The surface this binder covers is mostly helical, with a few loops at its edge. It belongs to the target, a DUF4406 domain-containing protein, and mixes greasy and aromatic side chains with charged and polar ones.

Target sequence: MATVKHNCTYVSGPMSGLEDFNHPAFNAKAAELRAAGEEVINPAEFDAEIGPDQSWDTYLRRDLILLAQHCNKIVLLPGWQSSIGARLELHVAEQLGMTVVYPTGETVHHRPAGAVKLAQHREVFA

The starting binder, a 64-residue minibinder: MLELTEEDEETIDELLAAIEEKHKEYRKLAKENPDKEDEIFEEFWDIVKEKADELAEIFKKKNQ

Predicted starting complex, target first:
């Protein structure tokens, strides 16, 4: 049994209102990340009982706990801007200091409080 | 593993329920007022961020 660590990548994106709850997109991204050697938390794999959207807060609660407990990185799928759940997960991830990867590939690294004051800690490329 | 108390679970439920209620309000107002959608979204999102900050505090304490 593996020791619990904050070393996983969480896949976040829209599900409600999409065909197959957008699971193919979640699963494809998870496979890509795992092929690159990352440990992945993919919420689509935990939705064994996908029913009607009766209590989205139950799934979001589970997912936020998994994010907070295991992850140091969140990867956003296309369409995340229209998903309240994905935007909430992103905000929590930012508050917890996680790395964020946007669908464009843009990566934002969050720093812990009290970061070292180095003159050149940011590269000038944009 | 997070060890959530019964009080933590109740607080999480209340925060998520409040977010869901505001989400329904946003969808209704935005549909009724498409020209003002940006303003309606900003008000809604300010509430969501406040609730999300509270959720994050619970998680920070339980990850210790």
């Amino acid at each position: 049994m593996a020791t619990v660590k904050h070393n996983c990548t969480y896949v976040s994106g829209p599900m409600s209102g999409l065909e197959d709850f957008n699971h193919p997109a979640f699963n494809a991204k998870a496979a890509e990340l795992r092929a690159a050697g990352e440990e992945v938390i993919n919420p689509a794999e935990f939705d064994a009982e996908i029913g009607p959207d009766q209590s989205w807060d139950t799934y979001l609660r589970r997912d936020l706990i998994l994010l907070a407990q295991h992850c140091n990185k969140i990867v956003l799928l296309p369409g995340w801007q229209s998903s309240i759940g994905a935007r909430l997960e992103l905000h929590v991830a930012e508050q917890l200091g996680m790395t964020v990867v946007y669908p464009t590939g843009e990566t934002v690294h969050h720093r812990p409080a009290g970061a070292v004051k180095l003159a050149q800690h940011r590269e000038v490329f944009a | 593993m997070l060890e959530l108390t019964e009080e933590d679970e109740e607080t999480i439920d209340e925060l998520l329920a409040a977010i869901e209620e505001k989400h329904k309000e946003y969808r209704k107002l935005a549909k009724e007022n498409p020209d003002k959608e940006d303003e309606i979204f900003e008000e809604f999102w300010d509430i969501v961020k406040e609730k999300a900050d509270e959720l994050a505090e619970i998680f920070k304490k339980k990850n210790q």

The structures and outcomes below are all model predictions, and none has been checked at the bench. Each candidate is made from the running best and compared with it. At the outset that is the starting design, for which no binding position can be predicted with confidence.

## Candidate 1: p.Ile12Ala

Against the target, the p.Ile12Ala variant is predicted to perform on par with the running best. The substitution trims a greasy side chain in the binder's first helix. Neither version docks convincingly, so there are no contacts to compare, and the starting design stays.

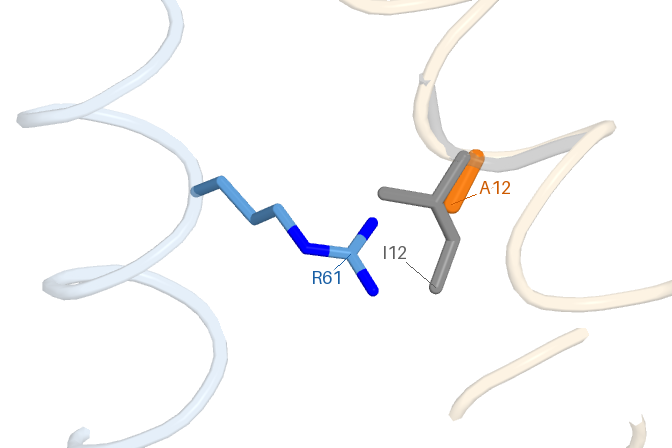
p.Ile12Ala near target Arg61, with the old binder laid onto the new pose; in close-ups the old side chain is gray, the new one orange and the target's residues blue. In every panel, a dashed line is a polar contact in that particular model; some don't hold up in repeat predictions, and the text doesn't count them.

## Candidate 2: p.Leu16Phe + p.Lys60Arg

Here's my read on p.Leu16Phe + p.Lys60Arg: probably a gain in predicted affinity. A credible complex now emerges. Binder Phe16, in the first helix, lies against target Leu60, Arg61 and Leu64, a patch that should suit a broad hydrophobic ring. Binder Arg60, in the second helix, hydrogen-bonds to the backbone of target Gln95 and rests on Ala113. Either could be responsible, and both go into the new running best.

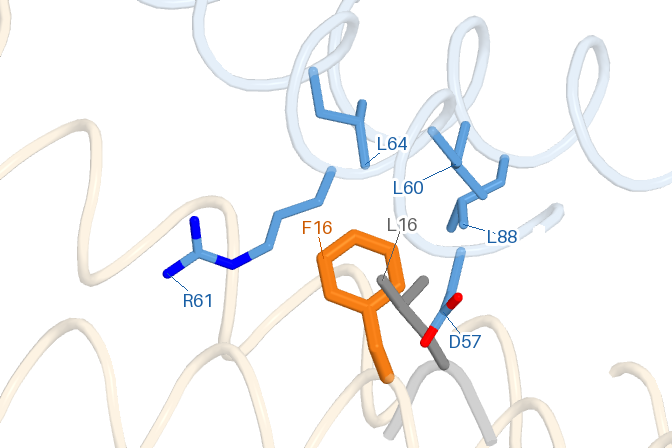
p.Leu16Phe with target Asp57, Leu60, Arg61, Leu64 and Leu88.

## Candidate 3: p.Leu4Trp + p.Phe16Ala

The predicted effect of p.Leu4Trp + p.Phe16Ala on binding is negative, and the docking becomes uncertain again. Binder Leu4, in a loop, only grazed target Ile65, whereas Phe16 covered Leu60, Arg61 and Leu64. Losing that ring is my main suspect, though the bulky tryptophan may also interfere. Neither is kept.

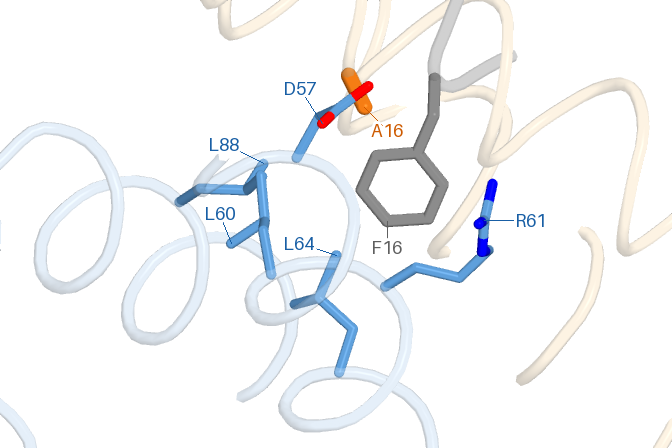
p.Phe16Ala with target Leu60, Arg61 and Leu64.

## Candidate 4: p.Ala52Pro

In the presence of p.Ala52Pro, modelled binding to the target appears diminished. Binder Ala52 sat against target His91, and with proline no dependable complex forms. Proline lacks the backbone hydrogen that a helix needs, so it plausibly distorts the second helix where it meets the target. Alanine stays.

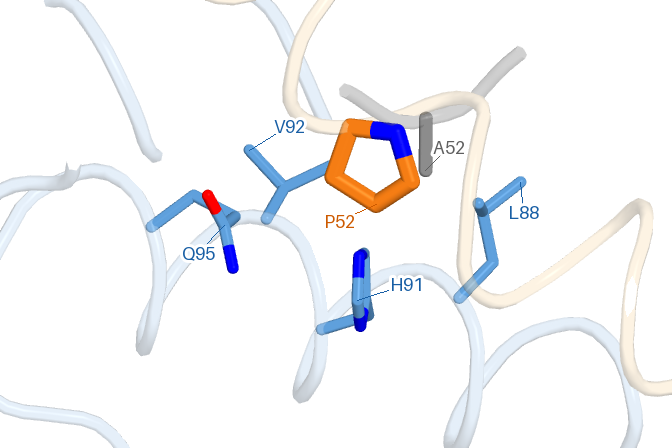
p.Ala52Pro laid onto the earlier design's pose, with target Leu88, His91, Val92 and Gln95.

## Candidate 5: p.Met1Phe + p.Ala52Pro

With p.Met1Phe + p.Ala52Pro, the predicted association with the target seems to deteriorate. Binder Met1, at the tip of the chain, only brushed target Val4 and Gln69, while Ala52 leaned on His91. The variant has no reliable placement. Proline alone already had that effect, so all we learn of phenylalanine is that it brings no rescue. Both are dropped.

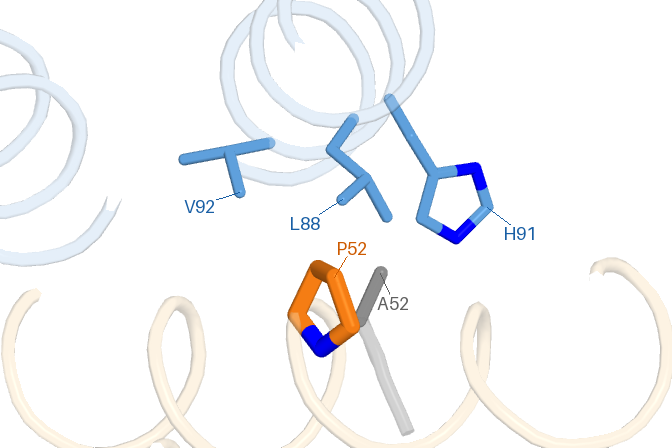
p.Ala52Pro with target Leu88, His91 and Val92.

## Candidate 6: p.Lys49Ala

Against the target, the p.Lys49Ala variant is expected to perform about as well as the running best. Binder Lys49, in the second helix, lay along target His91, which alanine scarcely reaches. Elsewhere, binder Trp45 picks up target Leu88, and binder Phe59 lets go of target Leu64. The lysine contact looks dispensable, but with nothing gained, the running best stands.

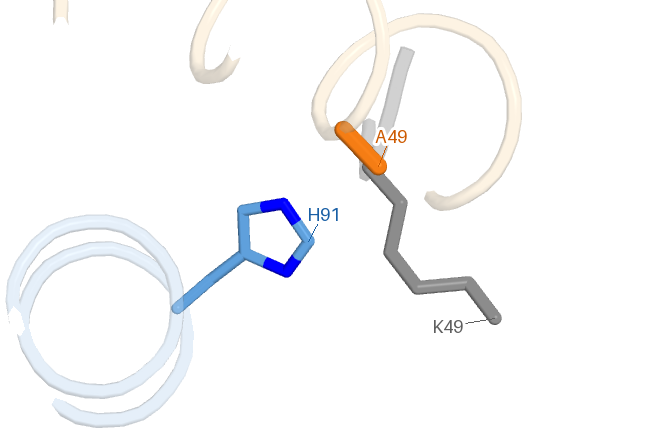
p.Lys49Ala with target His91.

## Candidate 7: p.Ile19Lys + p.Ala52Gln

My read on p.Ile19Lys + p.Ala52Gln is a probable large loss in predicted affinity. Binder Ile19, in the first helix, pressed against target Trp56, and Ala52 against His91; now the binder finds no clear seat. Lysine may bury a charge on a hydrophobic face, and glutamine may be too long for alanine's space. The two effects can't be separated, and the pair is discarded.

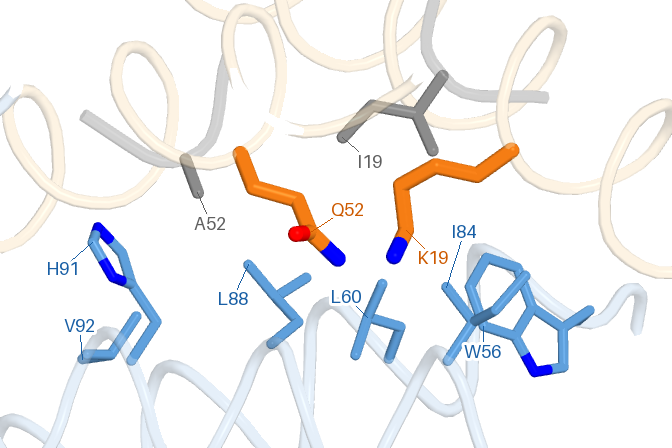
p.Ile19Lys + p.Ala52Gln with target Trp56, Leu60, Leu88 and His91.

## Candidate 8: p.Leu2Glu + p.Ala56Glu

The computed effect of p.Leu2Glu + p.Ala56Glu on binding is negative. Binder Leu2, in the opening loop, touched target Gln69, and binder Ala56, in the second helix, sat against Gln95. With two glutamates, the placement is no longer trustworthy. Either could be costly to strip of water, and the one at 56 may also be cramped. Neither carries forward.

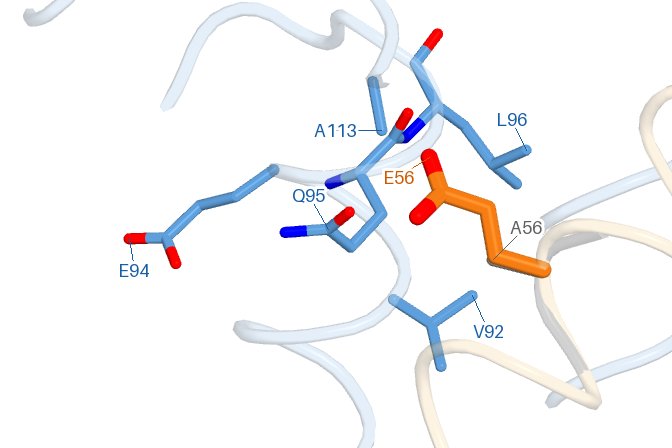
p.Ala56Glu laid onto the earlier design's pose, with target Val92, Glu94, Gln95 and Leu96.

## Candidate 9: p.Trp45Tyr

In the presence of p.Trp45Tyr, predicted binding appears enhanced. Binder Trp45, in the second helix, rested on target Arg87; tyrosine meets Leu88 instead, and the whole binder shifts. Its His23 gains packing and a hydrogen bond with target Asp57, and its Met1 reaches target His6. Meanwhile binder Leu2, Ile12 and Ala52 leave target Gln69, Arg61 and His91, respectively. The benefit may lie in this reseating as much as in the ring itself. This becomes the running best.

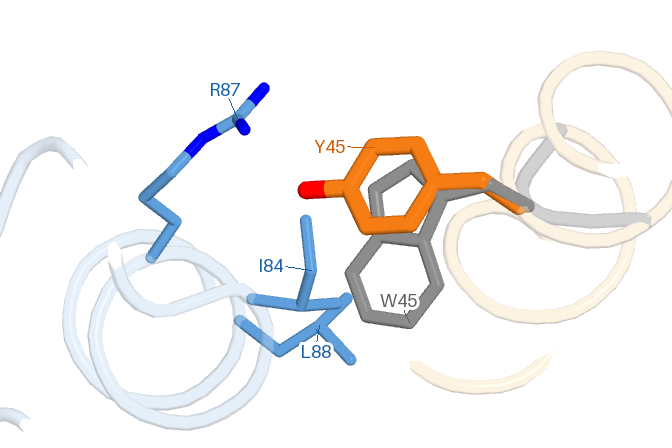
p.Trp45Tyr with target Ile84, Arg87 and Leu88, the old binder laid onto the new pose.

## Candidate 10: p.Leu55Glu

With p.Leu55Glu, the modelled association seems to deteriorate sharply. Binder Leu55, in the second helix, nestled against target Leu64 and Ile65, and without it no convincing complex remains. Those greasy side chains offer a carboxylate no partner, which probably explains the loss. Leucine stays.

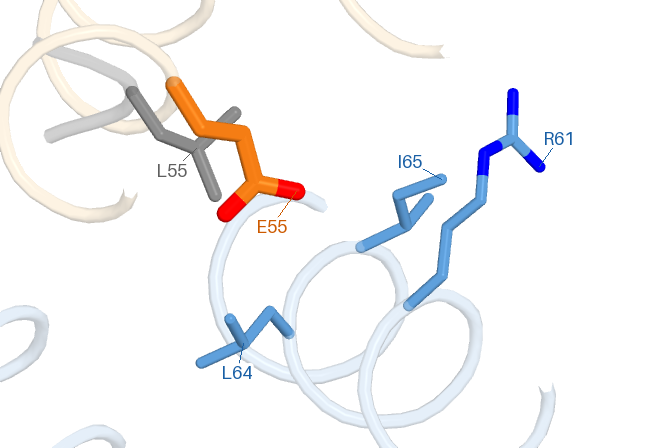
p.Leu55Glu with target Arg61, Leu64 and Ile65.

## Candidate 11: p.Met1Gln + p.Asn63Gln

Against the target, the p.Met1Gln + p.Asn63Gln variant is predicted to outperform the running best. Binder Met1 made a backbone-to-backbone hydrogen bond with target Val4 and touched His6 and Gln69, while Gln1 merely skims Thr3. At the far end of the second helix, binder Asn63 lay against target His6 and hydrogen-bonded to it; Gln63 only brushes His6, Leu96 and Pro112. These thinner contacts don't explain the gain. Both substitutions join the running best.

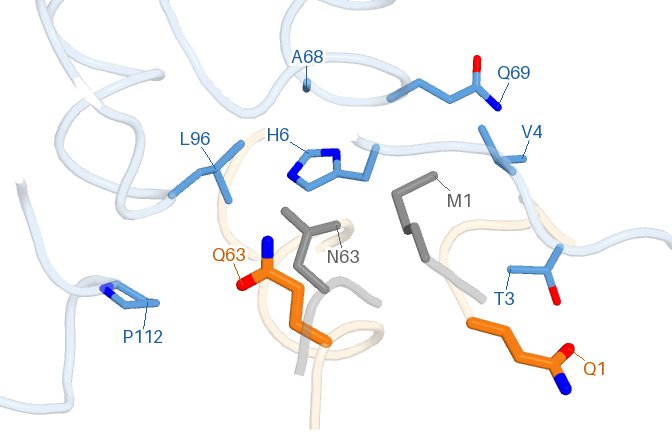
p.Met1Gln + p.Asn63Gln with target Thr3, Val4, His6, Gln69, Leu96 and Pro112.

## Candidate 12: p.His23Tyr + p.Phe44Ile

Here's my read on p.His23Tyr + p.Phe44Ile: probably a steep drop in predicted affinity. Binder His23 and Phe44, one from each helix, both met target Trp56, and His23 also touched and hydrogen-bonded to Asp57. The variant cannot be docked with confidence. Enlarging one ring while removing the other may spoil the fit around the tryptophan, though either alone could be to blame. Both are set aside.

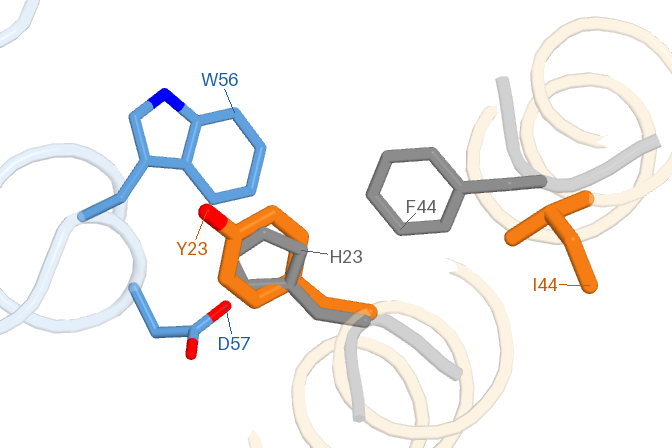
p.His23Tyr + p.Phe44Ile laid onto the earlier design's pose, with target Trp56 and Asp57.

## Candidate 13: p.Lys49Tyr + p.Arg60Trp

The predicted effect of p.Lys49Tyr + p.Arg60Trp on binding is strongly negative. Binder Tyr49 keeps lysine's contact with target His91. Binder Arg60 lay on target Pro112 and Ala113, hydrogen-bonding to the Ala113 backbone; tryptophan covers Pro112, Gly114 and Ala115 without that bond.

Farther off, binder Leu2 and Gln63 gain contacts with target Ala68, but binder Ile12, Leu55 and Phe59 lose target Ile65, Leu64 and Gln69, respectively. The missing bond and loosened packing may outweigh the additions, though neither substitution is tested alone. The running best is unchanged.

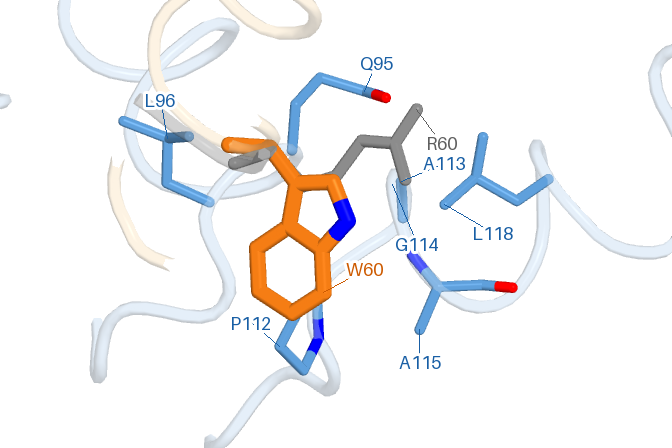
p.Arg60Trp with target Pro112, Ala113, Gly114 and Ala115.

## Candidate 14: p.Phe16Asp + p.Tyr45Phe

In the presence of p.Phe16Asp + p.Tyr45Phe, computed binding appears greatly diminished, leaving no credible complex. Binder Phe16 covered target Leu60, Arg61 and Leu64, and Tyr45 by now spanned Ile84, Arg87 and Leu88. A small, charged aspartate facing two leucines seems the likelier problem, even with an arginine nearby, but tyrosine's lost hydroxyl could contribute. Neither is retained.

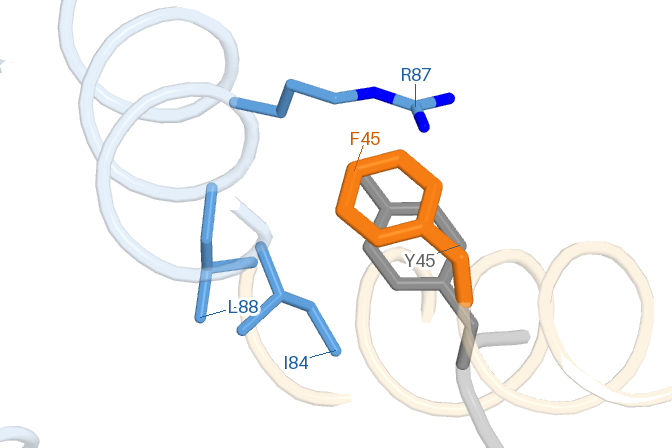
p.Tyr45Phe with target Ile84, Arg87 and Leu88.

## Candidate 15: p.Tyr45Trp + p.Ala52Gly

With p.Tyr45Trp + p.Ala52Gly, the predicted association seems to hold. Binder Trp45 keeps target Arg87 and Leu88 but misses Ile84. Binder Ala52 only grazed target Val92, and glycine lightly touches Leu88, His91 and Val92.

Elsewhere, binder Ile12 trades target Ile65 for Arg61, Phe59 gains Val92, and Gln63 bonds to the Ala68 backbone. Binder His23 loses its bond to target Asp57, and binder Asp53 its packing on His91. Tyrosine's earlier advantage may depend on context, or glycine may compensate. The running best stays.

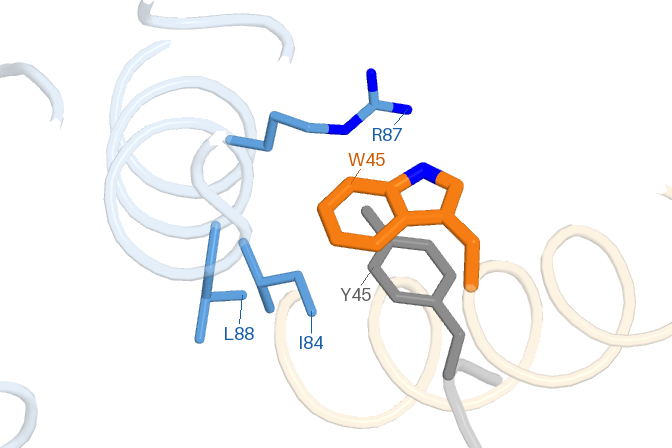
p.Tyr45Trp with target Ile84, Arg87 and Leu88.

## Candidate 16: p.Glu20Gly + p.Phe41Gly

Against the target, the p.Glu20Gly + p.Phe41Gly variant is predicted to perform far better than the running best. Binder Glu20, in the first helix, pressed against target Asp57, putting two negative charges together. Binder Phe41, in the second, sat on target Ile84. Each glycine makes only faint contact with the same partner. Binder Ile12 also gains target Arg61, while His23 loses its bond to Asp57.

Relief of charge repulsion is an appealing explanation, but removing the ring could also let the binder settle. Both are carried into the new running best.

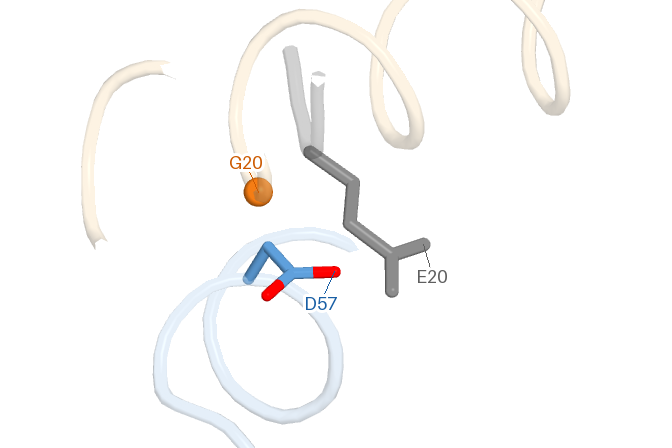
p.Glu20Gly with target Asp57.

## Candidate 17: p.Ile19Glu + p.Tyr45Phe

My read on p.Ile19Glu + p.Tyr45Phe is a probable large loss in predicted affinity. Binder Glu19 hardly reaches target Trp56, which isoleucine lay against, and brushes the like-charged Asp57. Binder Phe45 keeps target Arg87 and Leu88 but loses Ile84, while binder Val48 gains Trp56. Both charged replacements at 19 have now accompanied large losses, suggesting a need for hydrophobic packing there. Both Phe45 candidates also fared badly, however, so the blame stays unresolved. The pair is dropped.

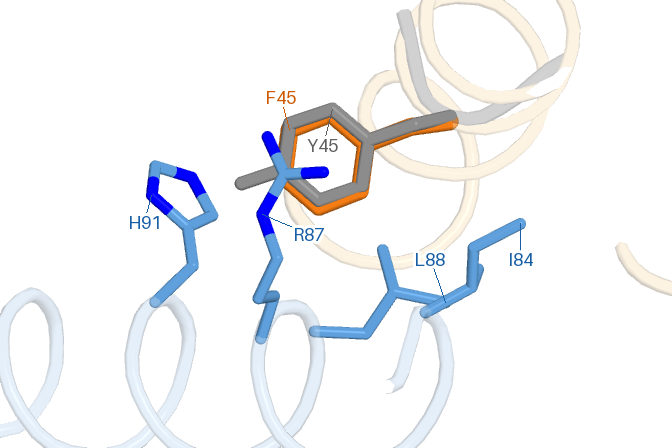
p.Tyr45Phe with target Ile84, Arg87, Leu88 and His91.

## What the predictions favor

The overall best is candidate 16, carrying p.Met1Gln + p.Leu16Phe + p.Glu20Gly + p.Phe41Gly + p.Trp45Tyr + p.Lys60Arg + p.Asn63Gln. It is predicted to bind far better than the start, with a confidently modelled interface.

Final sequence: QLELTEEDEETIDELFAAIGEKHKEYRKLAKENPDKEDEIGEEFYDIVKEKADELAEIFRKKQQ

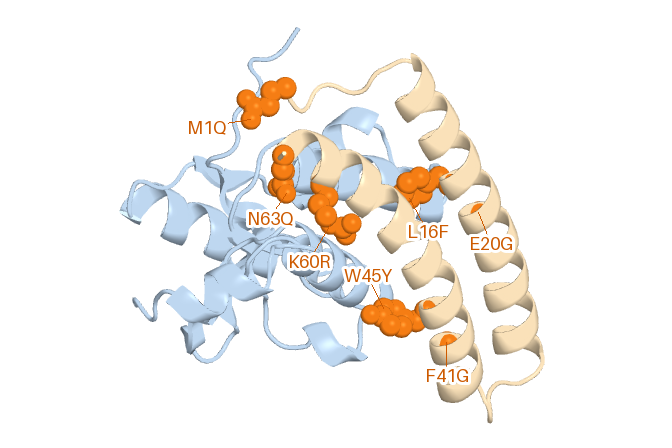
The whole final complex, with the target pale blue, the binder pale orange and the side chains that differ from the start as orange spheres.

The predictions favor a hydrophobic center. Binder Phe16 covers target Leu60, Arg61 and Leu64, supported by binder Leu55 on Leu64 and Ile12 on Arg61 and Ile65. Binder Ile19, His23 and Phe44 surround target Trp56. Binder Tyr45 spans target Ile84, Arg87 and Leu88, though tryptophan can serve in one context. Binder Phe59 adds another ring against target Ile65, Ala68, Gln69 and Leu96.

Around that center, they favor matched polar partners. Binder Asp13 and Glu42 form salt bridges with target Arg61 and Arg87, respectively, and binder Asp53 hydrogen-bonds to target His91, although none of the three was varied. Binder Arg60 and Gln63 bond to the backbone of target Ala113 and Leu96, respectively.

They also lean toward small side chains at binder positions 20, 41, 52 and 56, mostly on evidence from paired substitutions. The clearest things to avoid are proline at binder position 52 and a negative charge at 55. More tentatively, avoid charges at 16 and 19, tryptophan at 60, and an acidic side chain facing the target's Asp57.